Interviewer: A tryptophan stands out on a loop at this site, among several tyrosines. The target is an ArnR1-like winged helix-turn-helix domain-containing protein from Thermoprotei: MSQATTGVEKFLLSYIYYEYWGKIYFQSGGSEAEKFIAELIAEEFLPRKNPNFNRVVEGFAAALQGLRDKGLIEIRGYEVVLTDAGKAIATQMKQEEYKELKKKFSKV

The starting design is a 68-residue minibinder: SREERAAVAREIIRLVMKPNRLLLRDFVRRSVEEGATVDEAHAPASAAHEELRRVMAAFYRAVVYPDQ

Predicted starting complex, target first:
């Protein structure tokens, strides 16, 4: 069992913390919540028609599932919320470091 | 078909919900910058989001299941 967070998982934690102050609002698709949220996030980096869009969505969805399994986020009805443990990891990266990493994701 | 109506309804909901999500994010950001706690900032944003969600759910039902 791995307790380590991946690079994508750490990015998403910092993304939720610095962009949304720990809570993202969404319209749930029921059991597909992670994929729906992953699509919402991916749209901020790539247009839907980009040939890599689905790959990015699947990567984010897997990362969101991993974060949920590790107790770093909660999905509460129509909100994604950082837990205290998630916030602790999210803030390991300072805001300026997050902004630089975000630029790398946006070049895709 | 029901499938076609559902696809259209979902696309419309997505186009409505994205600007709303971004506006609520900006509202929370400004509230915190002006001295609100994070919880205080999110409380009205969560309430506004819930109201819009209920409207969008009713819209979805009306488009996809018009006889129900």
């Amino acid at each position: 069992m791995s307790q380590a967070t991946t690079g994508v998982e750490k990015f998403l934690l910092s993304y939720i913390y610095y962009e949304y102050w720990g809570k993202i609002y969404f319209q749930s698709g029921g059991s597909e919540a992670e994929k729906f949220i992953a699509e919402l996030i991916a749209e901020e980096f790539l247009p839907r028609k980009n040939p890599n869009f689905n790959r990015v969505v699947e990567g984010f969805a897997a990362a969101l599932q991993g974060l949920r399994d590790k107790g770093l986020i909660e999905i509460r009805g129509y909100e994604v919320v950082l837990t205290d443990a998630g916030k602790a990891i999210a803030t390991q990266m300072k805001q300026e470091e997050y902004k630089e990493l975000k630029k790398k994701f946006s070049k895709v | 078909s029901r499938e076609e109506r559902a696809a259209v309804a979902r696309e419309i909901i997505r186009l409505v919900m994205k600007p709303n999500r971004l506006l609520l994010r900006d509202f929370v950001r400004r509230s915190v910058e002006e001295g609100a706690t994070v919880d205080e900032a999110h409380a009205p944003a969560s309430a506004a989001h819930e109201e819009l969600r209920r409207v969008m759910a009713a819209f979805y039902r009306a488009v996809v299941y018009p006889d129900q």

How do they meet?

Designer: Two binder helices lie against that tryptophan, W21, and the target's Y20, Y25 and Y78, with glutamates nearby. All structures and outcomes here are predictions, untested by experiment.

Interviewer: The first trial pairs R25F with R29W on the binder's first helix. R25 touches target E19 and Y20 and forms a salt bridge with E44; R29 rests on W21. Is predicted binding weaker or stronger?

Designer: Much weaker, most likely. No reliable pose emerges. Losing two positive charges beside an acidic patch may be responsible, but the mutations can't be separated.

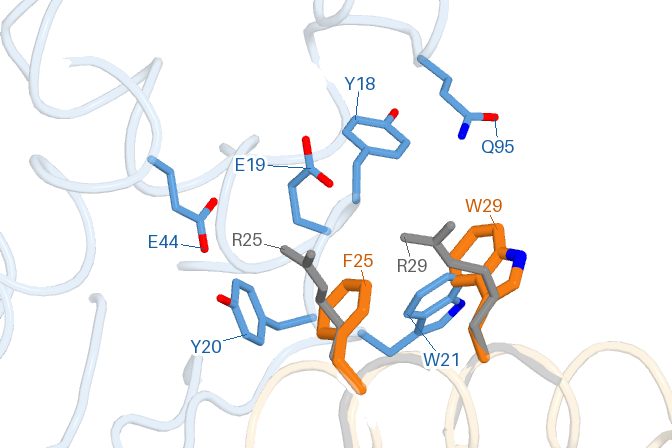
R25F and R29W overlaid on the earlier pose near target E19, Y20, W21 and E44, with old side chains gray, new ones orange and target residues blue. Each close-up shows one of several predicted models, with close polar atoms joined by dashes; the description keeps to bonds found in a majority of the models.

Interviewer: Binder M17 lies against target Q27. Does M17F compromise binding?

Designer: No, it's a predicted improvement, and becomes the incumbent, the best design so far. F17 keeps the same partner; its rigid, flat ring perhaps covers the glutamine better.

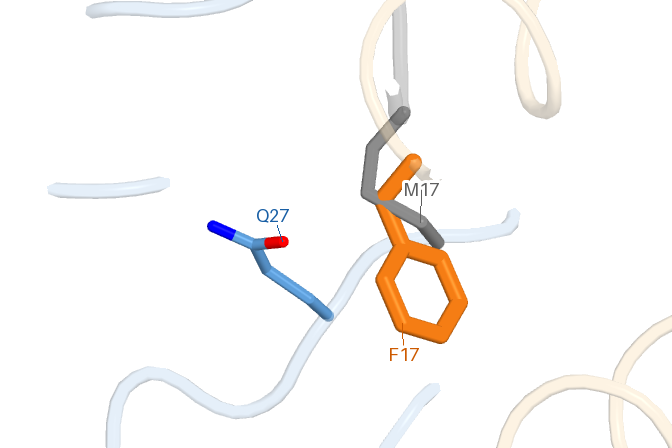
M17F beside target Q27.

Interviewer: Binder P19 has no steady target contact, and L22 only grazes target Y20 and E44. What is the expected effect of P19E with L22H?

Designer: They're expected to enhance binding, and both carry forward. Position 19 still makes no steady contact, while H22 hydrogen-bonds to target E44. Binder R21 and R25 lose their salt bridges to E44, but R14 gains one to target E43, and R21 bonds to Q27. The new histidine bond may help, as may removing a proline from a helix.

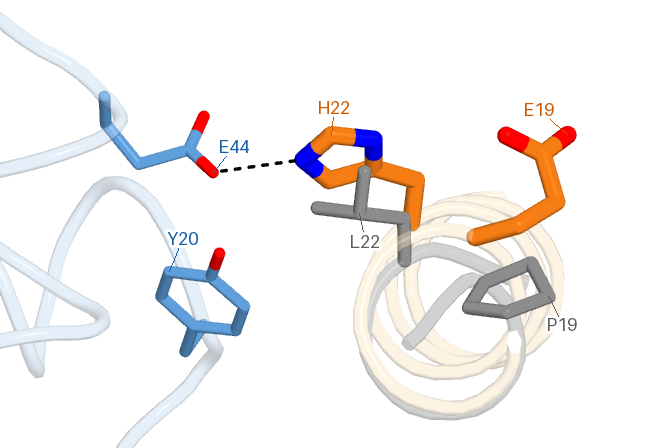
L22H and P19E, with target Y20 and E44.

Interviewer: Binder R25 now touches target E19 and hydrogen-bonds to Y20; S31 has no steady partner. Do R25K and S31A strengthen binding?

Designer: Yes, in the model, making this the incumbent. K25 forms a salt bridge with target E19 and still lies on Y20, while binder R21 gains a bond to the target's Y25 backbone. A31 stays out of contact, though alanine favors helices. Either mutation could contribute.

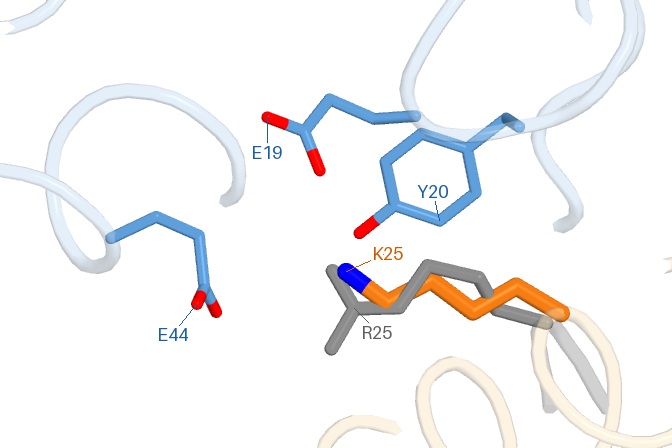
R25K with target E19, Y20 and E44.

Interviewer: Binder R29 leans on target W21. R29F: good idea or bad for binding?

Designer: Bad; predicted binding drops sharply. F29 touches target W21 and E19, but binder H22 loses its bond to E44. A flexible, positive side chain probably suits a tryptophan next to a glutamate better than another ring does.

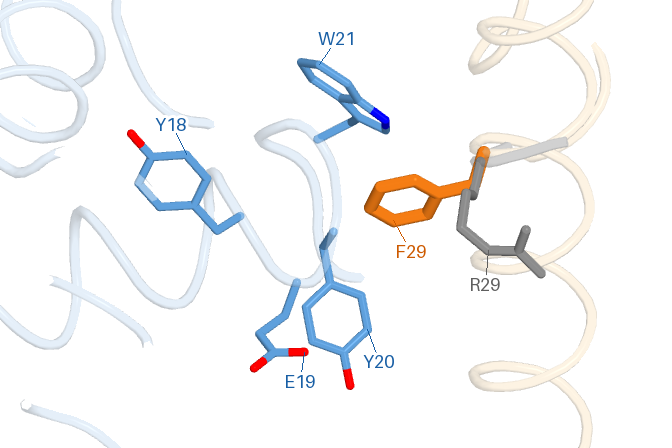
R29F near target E19 and W21.

Interviewer: On the binder's second helix, R53 rests against target Y78 and hydrogen-bonds to it. Does R53W weaken the interaction?

Designer: Yes, greatly, by prediction. W53 touches Y78 without the hydrogen bond, and the binder's R21, H22 and K25 lose polar contacts too. The bulky ring may shift the whole binder.

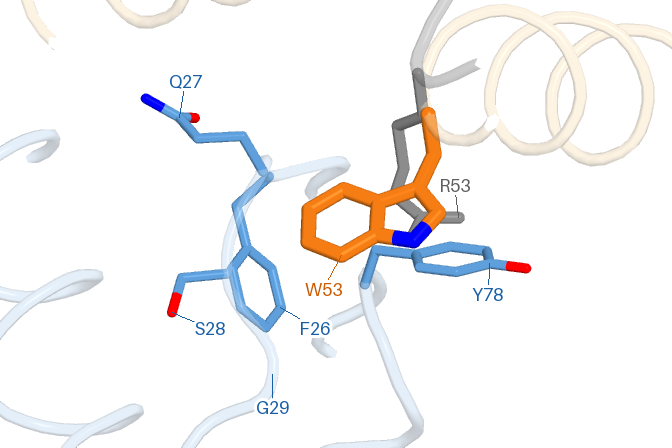
R53W with target F26, Q27 and Y78.

Interviewer: Binder S46 sits against target Y25, bonding to it through the backbone, and also hydrogen-bonds to E79. Is the S46I variant predicted to bind more weakly than the incumbent, or more strongly?

Designer: Far more weakly, the prediction says. I46 touches both residues but bonds to neither. Presumably a branched hydrocarbon crowds the spot and leaves the carboxylate without its partner.

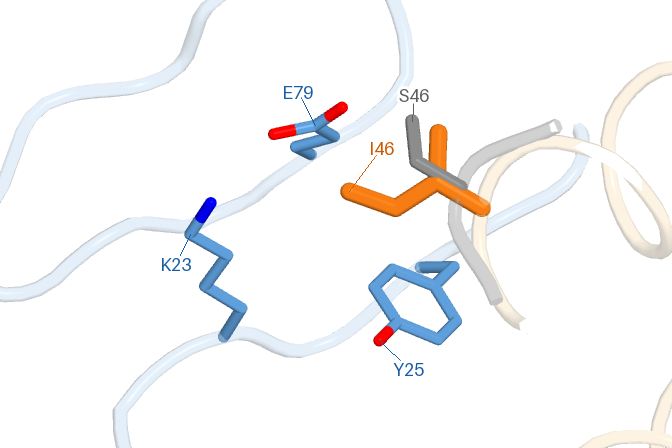
S46I with target K23, Y25 and E79.

Interviewer: Binder H42 hydrogen-bonds to target Y25 and the backbone of Y20 and W21, and touches K23. Does H42Y compromise binding when S46G also removes the serine facing E79?

Designer: Yes, severely, in the prediction. No convincing pose remains. Tyrosine may be too long for the histidine's network, and glycine can destabilize a helix.

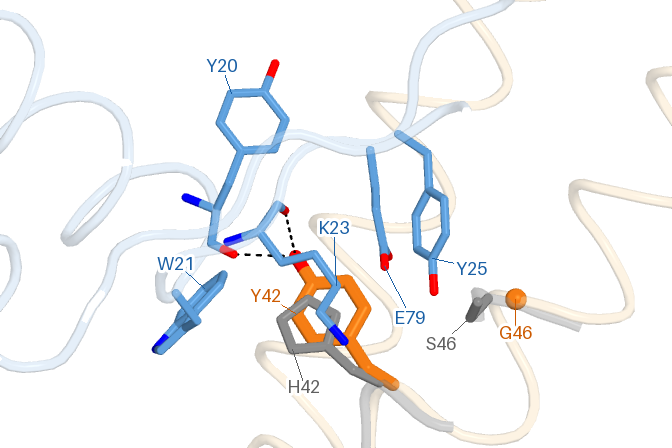
H42Y and S46G with target Y20, W21, K23, Y25 and E79.

Interviewer: Binder R21 lies along target Y25 and L40, bonding to Q27 and the Y25 backbone. Briefly, what should R21L do?

Designer: It's expected to diminish binding greatly. L21 nestles against target Y20, I24 and Y25 but makes neither hydrogen bond. The position seems to need arginine's polar tip as well as its greasy stem.

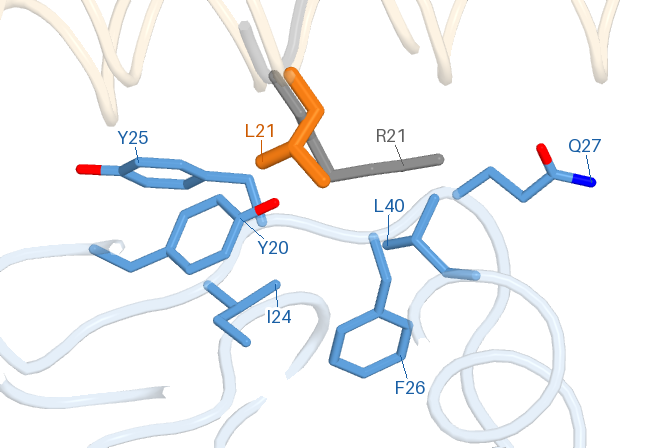
R21L among target Y20, I24, Y25, Q27 and L40.

Interviewer: Binder K25 pairs with target E19 and lies on Y20. Does K25E strengthen binding?

Designer: No, computed binding gets much weaker. E25 still touches Y20, but the salt bridge is gone, and an acid near target E19 probably repels it.

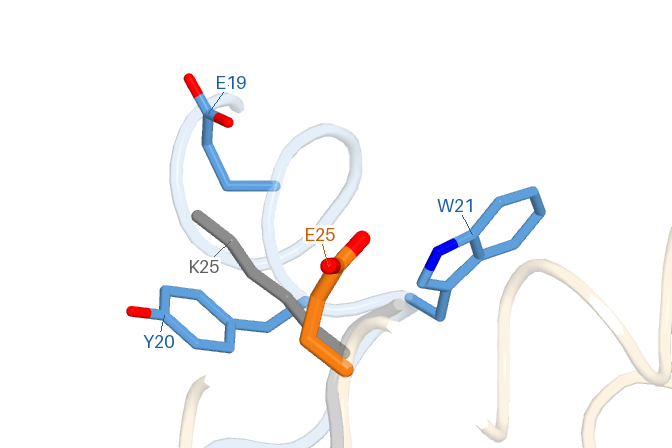
K25E with target E19, Y20 and W21.

Interviewer: Take K25V at that same lysine, with H49Y. Binder H49 touches target Y25 and F26 and bonds to the F26 backbone. Good idea or bad?

Designer: Bad; modelled affinity falls steeply. Y49 keeps those contacts and adds a bond to the target's Q27 backbone, but V25 cannot pair with E19. The lost charge may outweigh the gain, though the tyrosine could also be at fault.

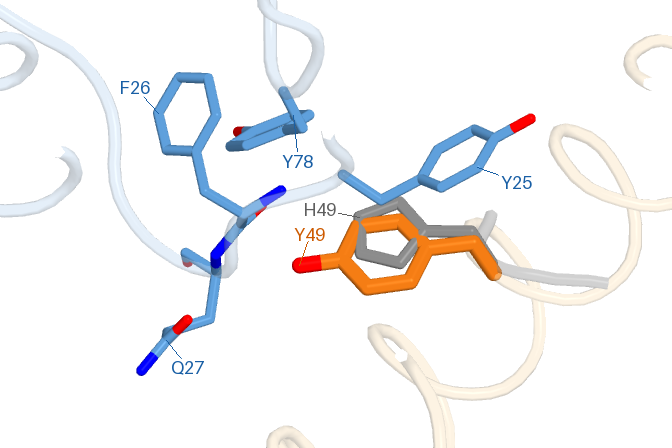
H49Y with target Y25, F26, Q27 and Y78.

Interviewer: Do R29M and S46A, replacing the binder's partners for target W21 and E79, weaken the interaction?

Designer: Yes, heavily, the model says. M29 hardly reaches W21, and A46 touches target Y25 with no hydrogen bonds. Alanine is unlikely to crowd anything, which hints that serine's hydroxyl matters, though methionine may share the blame.

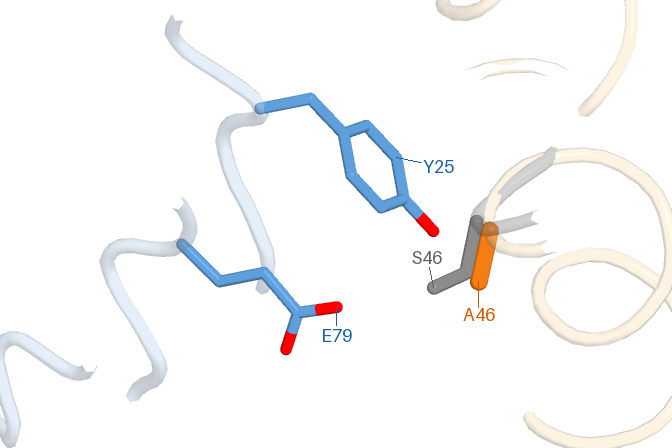
S46A with target Y25 and E79.

Interviewer: F17R changes the binder's ring on target Q27, and K25G its lysine on E19 and Y20. Is modelled binding weaker or stronger?

Designer: Much weaker, most likely, with no dependable pose. Both mutations remove side chains that seem to help, so either might explain it.

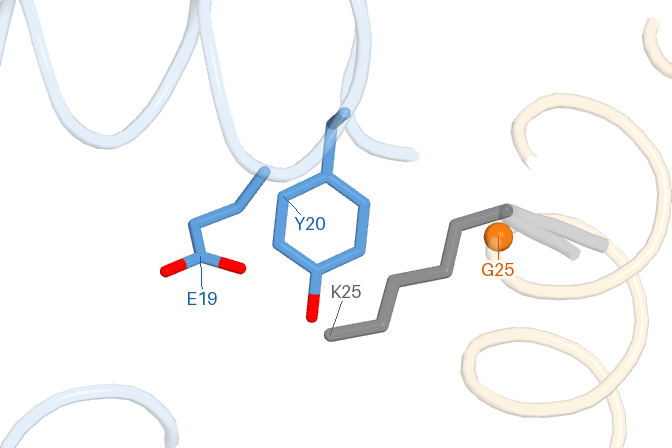
K25G with target E19 and Y20.

Interviewer: A31S restores a binder serine away from the target, and S46E replaces the one on target Y25 and E79. Do they compromise binding?

Designer: Yes, the prediction is plainly worse, though less drastically. S31 has no steady contact. E46 forms a salt bridge with target K23 but sits close to E79, so repulsion plausibly offsets the gain.

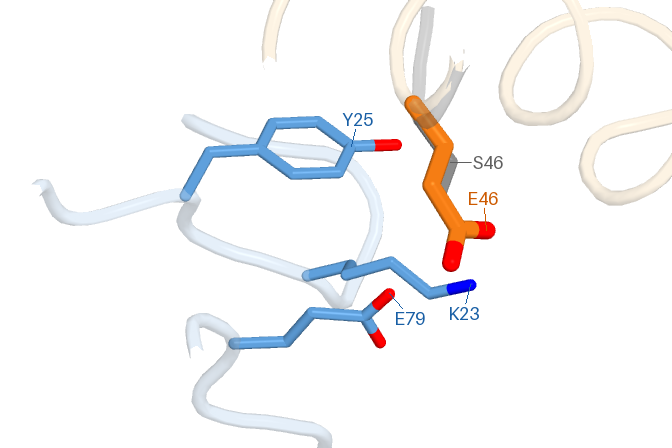
S46E with target K23, Y25 and E79.

Interviewer: What is the expected effect of R29Q with S46M, again at the binder positions facing target W21 and E79?

Designer: They're expected to diminish binding sharply. Q29 hydrogen-bonds to W21, but M46 merely touches target Y25. The new bond apparently cannot repay the lost charge and hydroxyl.

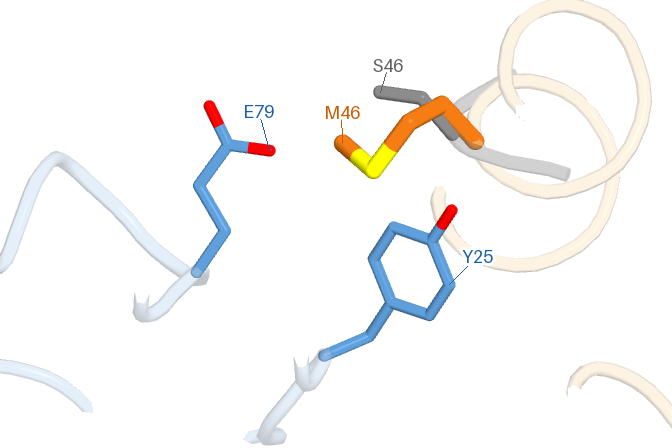
S46M with target Y25 and E79.

Interviewer: K25R returns arginine to the binder position paired with target E19, and R53P replaces the arginine bonded to Y78. Does binding strengthen?

Designer: No, it's predicted to get far weaker. R25 touches target E19 and Y20 without a salt bridge, and P53 touches Y78 without a hydrogen bond. Proline may also distort the helix.

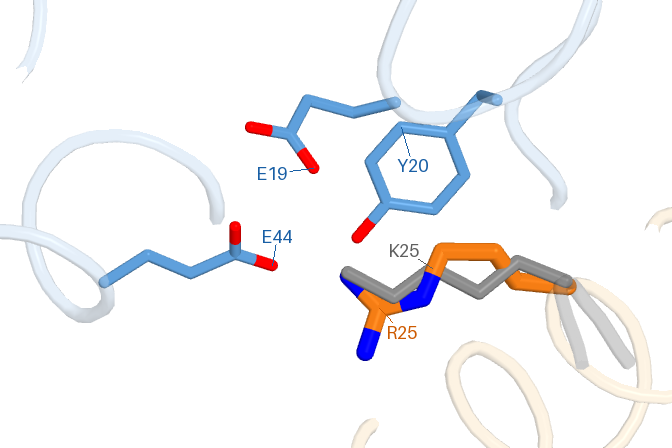
K25R with target E19, Y20 and E44.

Interviewer: F17G and H42F alter the binder's contact with target Q27 and its bonds to Y20, W21 and Y25. Good idea or bad?

Designer: Bad; predicted binding plunges, and the pose is uncertain. Glycine offers Q27 no side chain, and phenylalanine lacks histidine's bonding nitrogens. Both could matter.

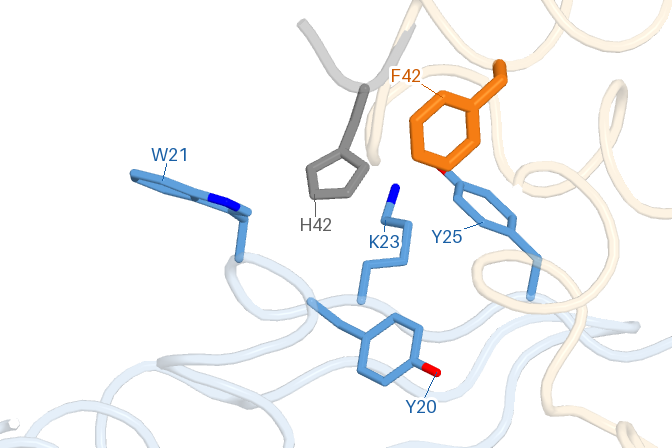
H42F overlaid on the earlier pose, with target Y20, W21, K23 and Y25.

Interviewer: Binder R29 and H42 both contact target W21. Do R29Q and H42L weaken the interaction?

Designer: Yes, greatly, as modelled. Every variant replacing H42 lacks a trustworthy pose, this one included. That suggests its hydrogen bonds anchor the binder, although it never changes alone.

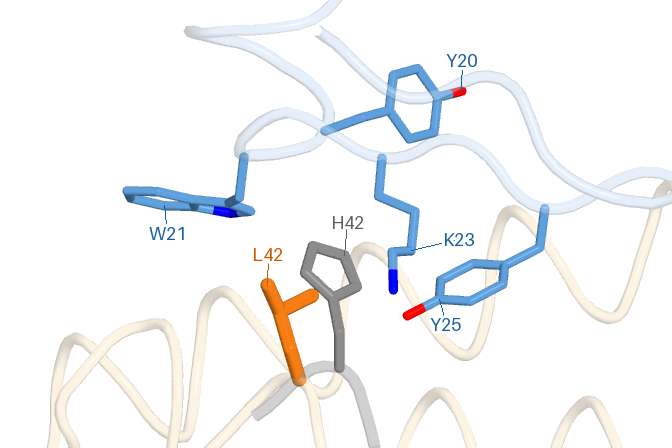
H42L with target Y20, W21, K23 and Y25.

Interviewer: Which design comes out best?

Designer: The incumbent from trial 4, carrying M17F, P19E, L22H, R25K and S31A. It has a confidently modelled interface and is predicted to bind far better than the start: SREERAAVAREIIRLVFKENRHLLKDFVRRAVEEGATVDEAHAPASAAHEELRRVMAAFYRAVVYPDQ

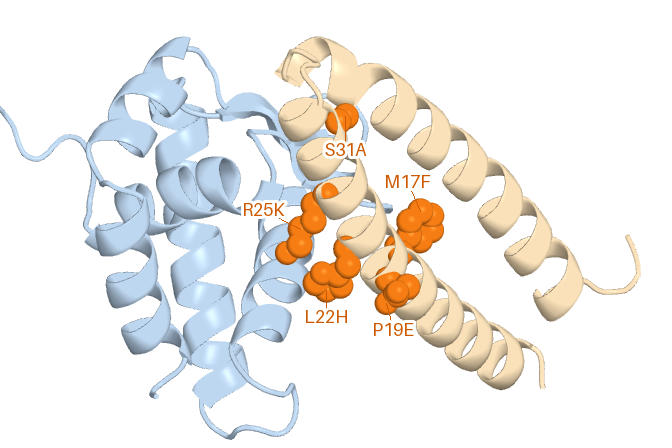
The final complex, target pale blue and binder pale orange, with side chains that differ from the start as orange spheres.

Interviewer: What does this target want from a binder?

Designer: The predictions favor nonpolar packing framed by well-placed polar groups. Binder V28, V32 and V38 cover target W21, and L24 and A45 meet Y25, though none is varied here. Binder F17 supplies a ring for Q27.

On the first helix, they favor arginine at 21 for the target's Y25 backbone and Q27, lysine at 25 for E19, and arginine at 29 for W21. R14 and H22 complement target E43 and E44. On the second, they favor histidines at 42 and 49 for the target's backbone, a small hydroxyl at 46 for E79, and arginine at 53 for Y78.

Avoid acids facing target E19 or E79, and probably glycine or proline at helical contacts. Above all, the predictions discourage trading these polar side chains for hydrophobic ones, even on such an aromatic surface.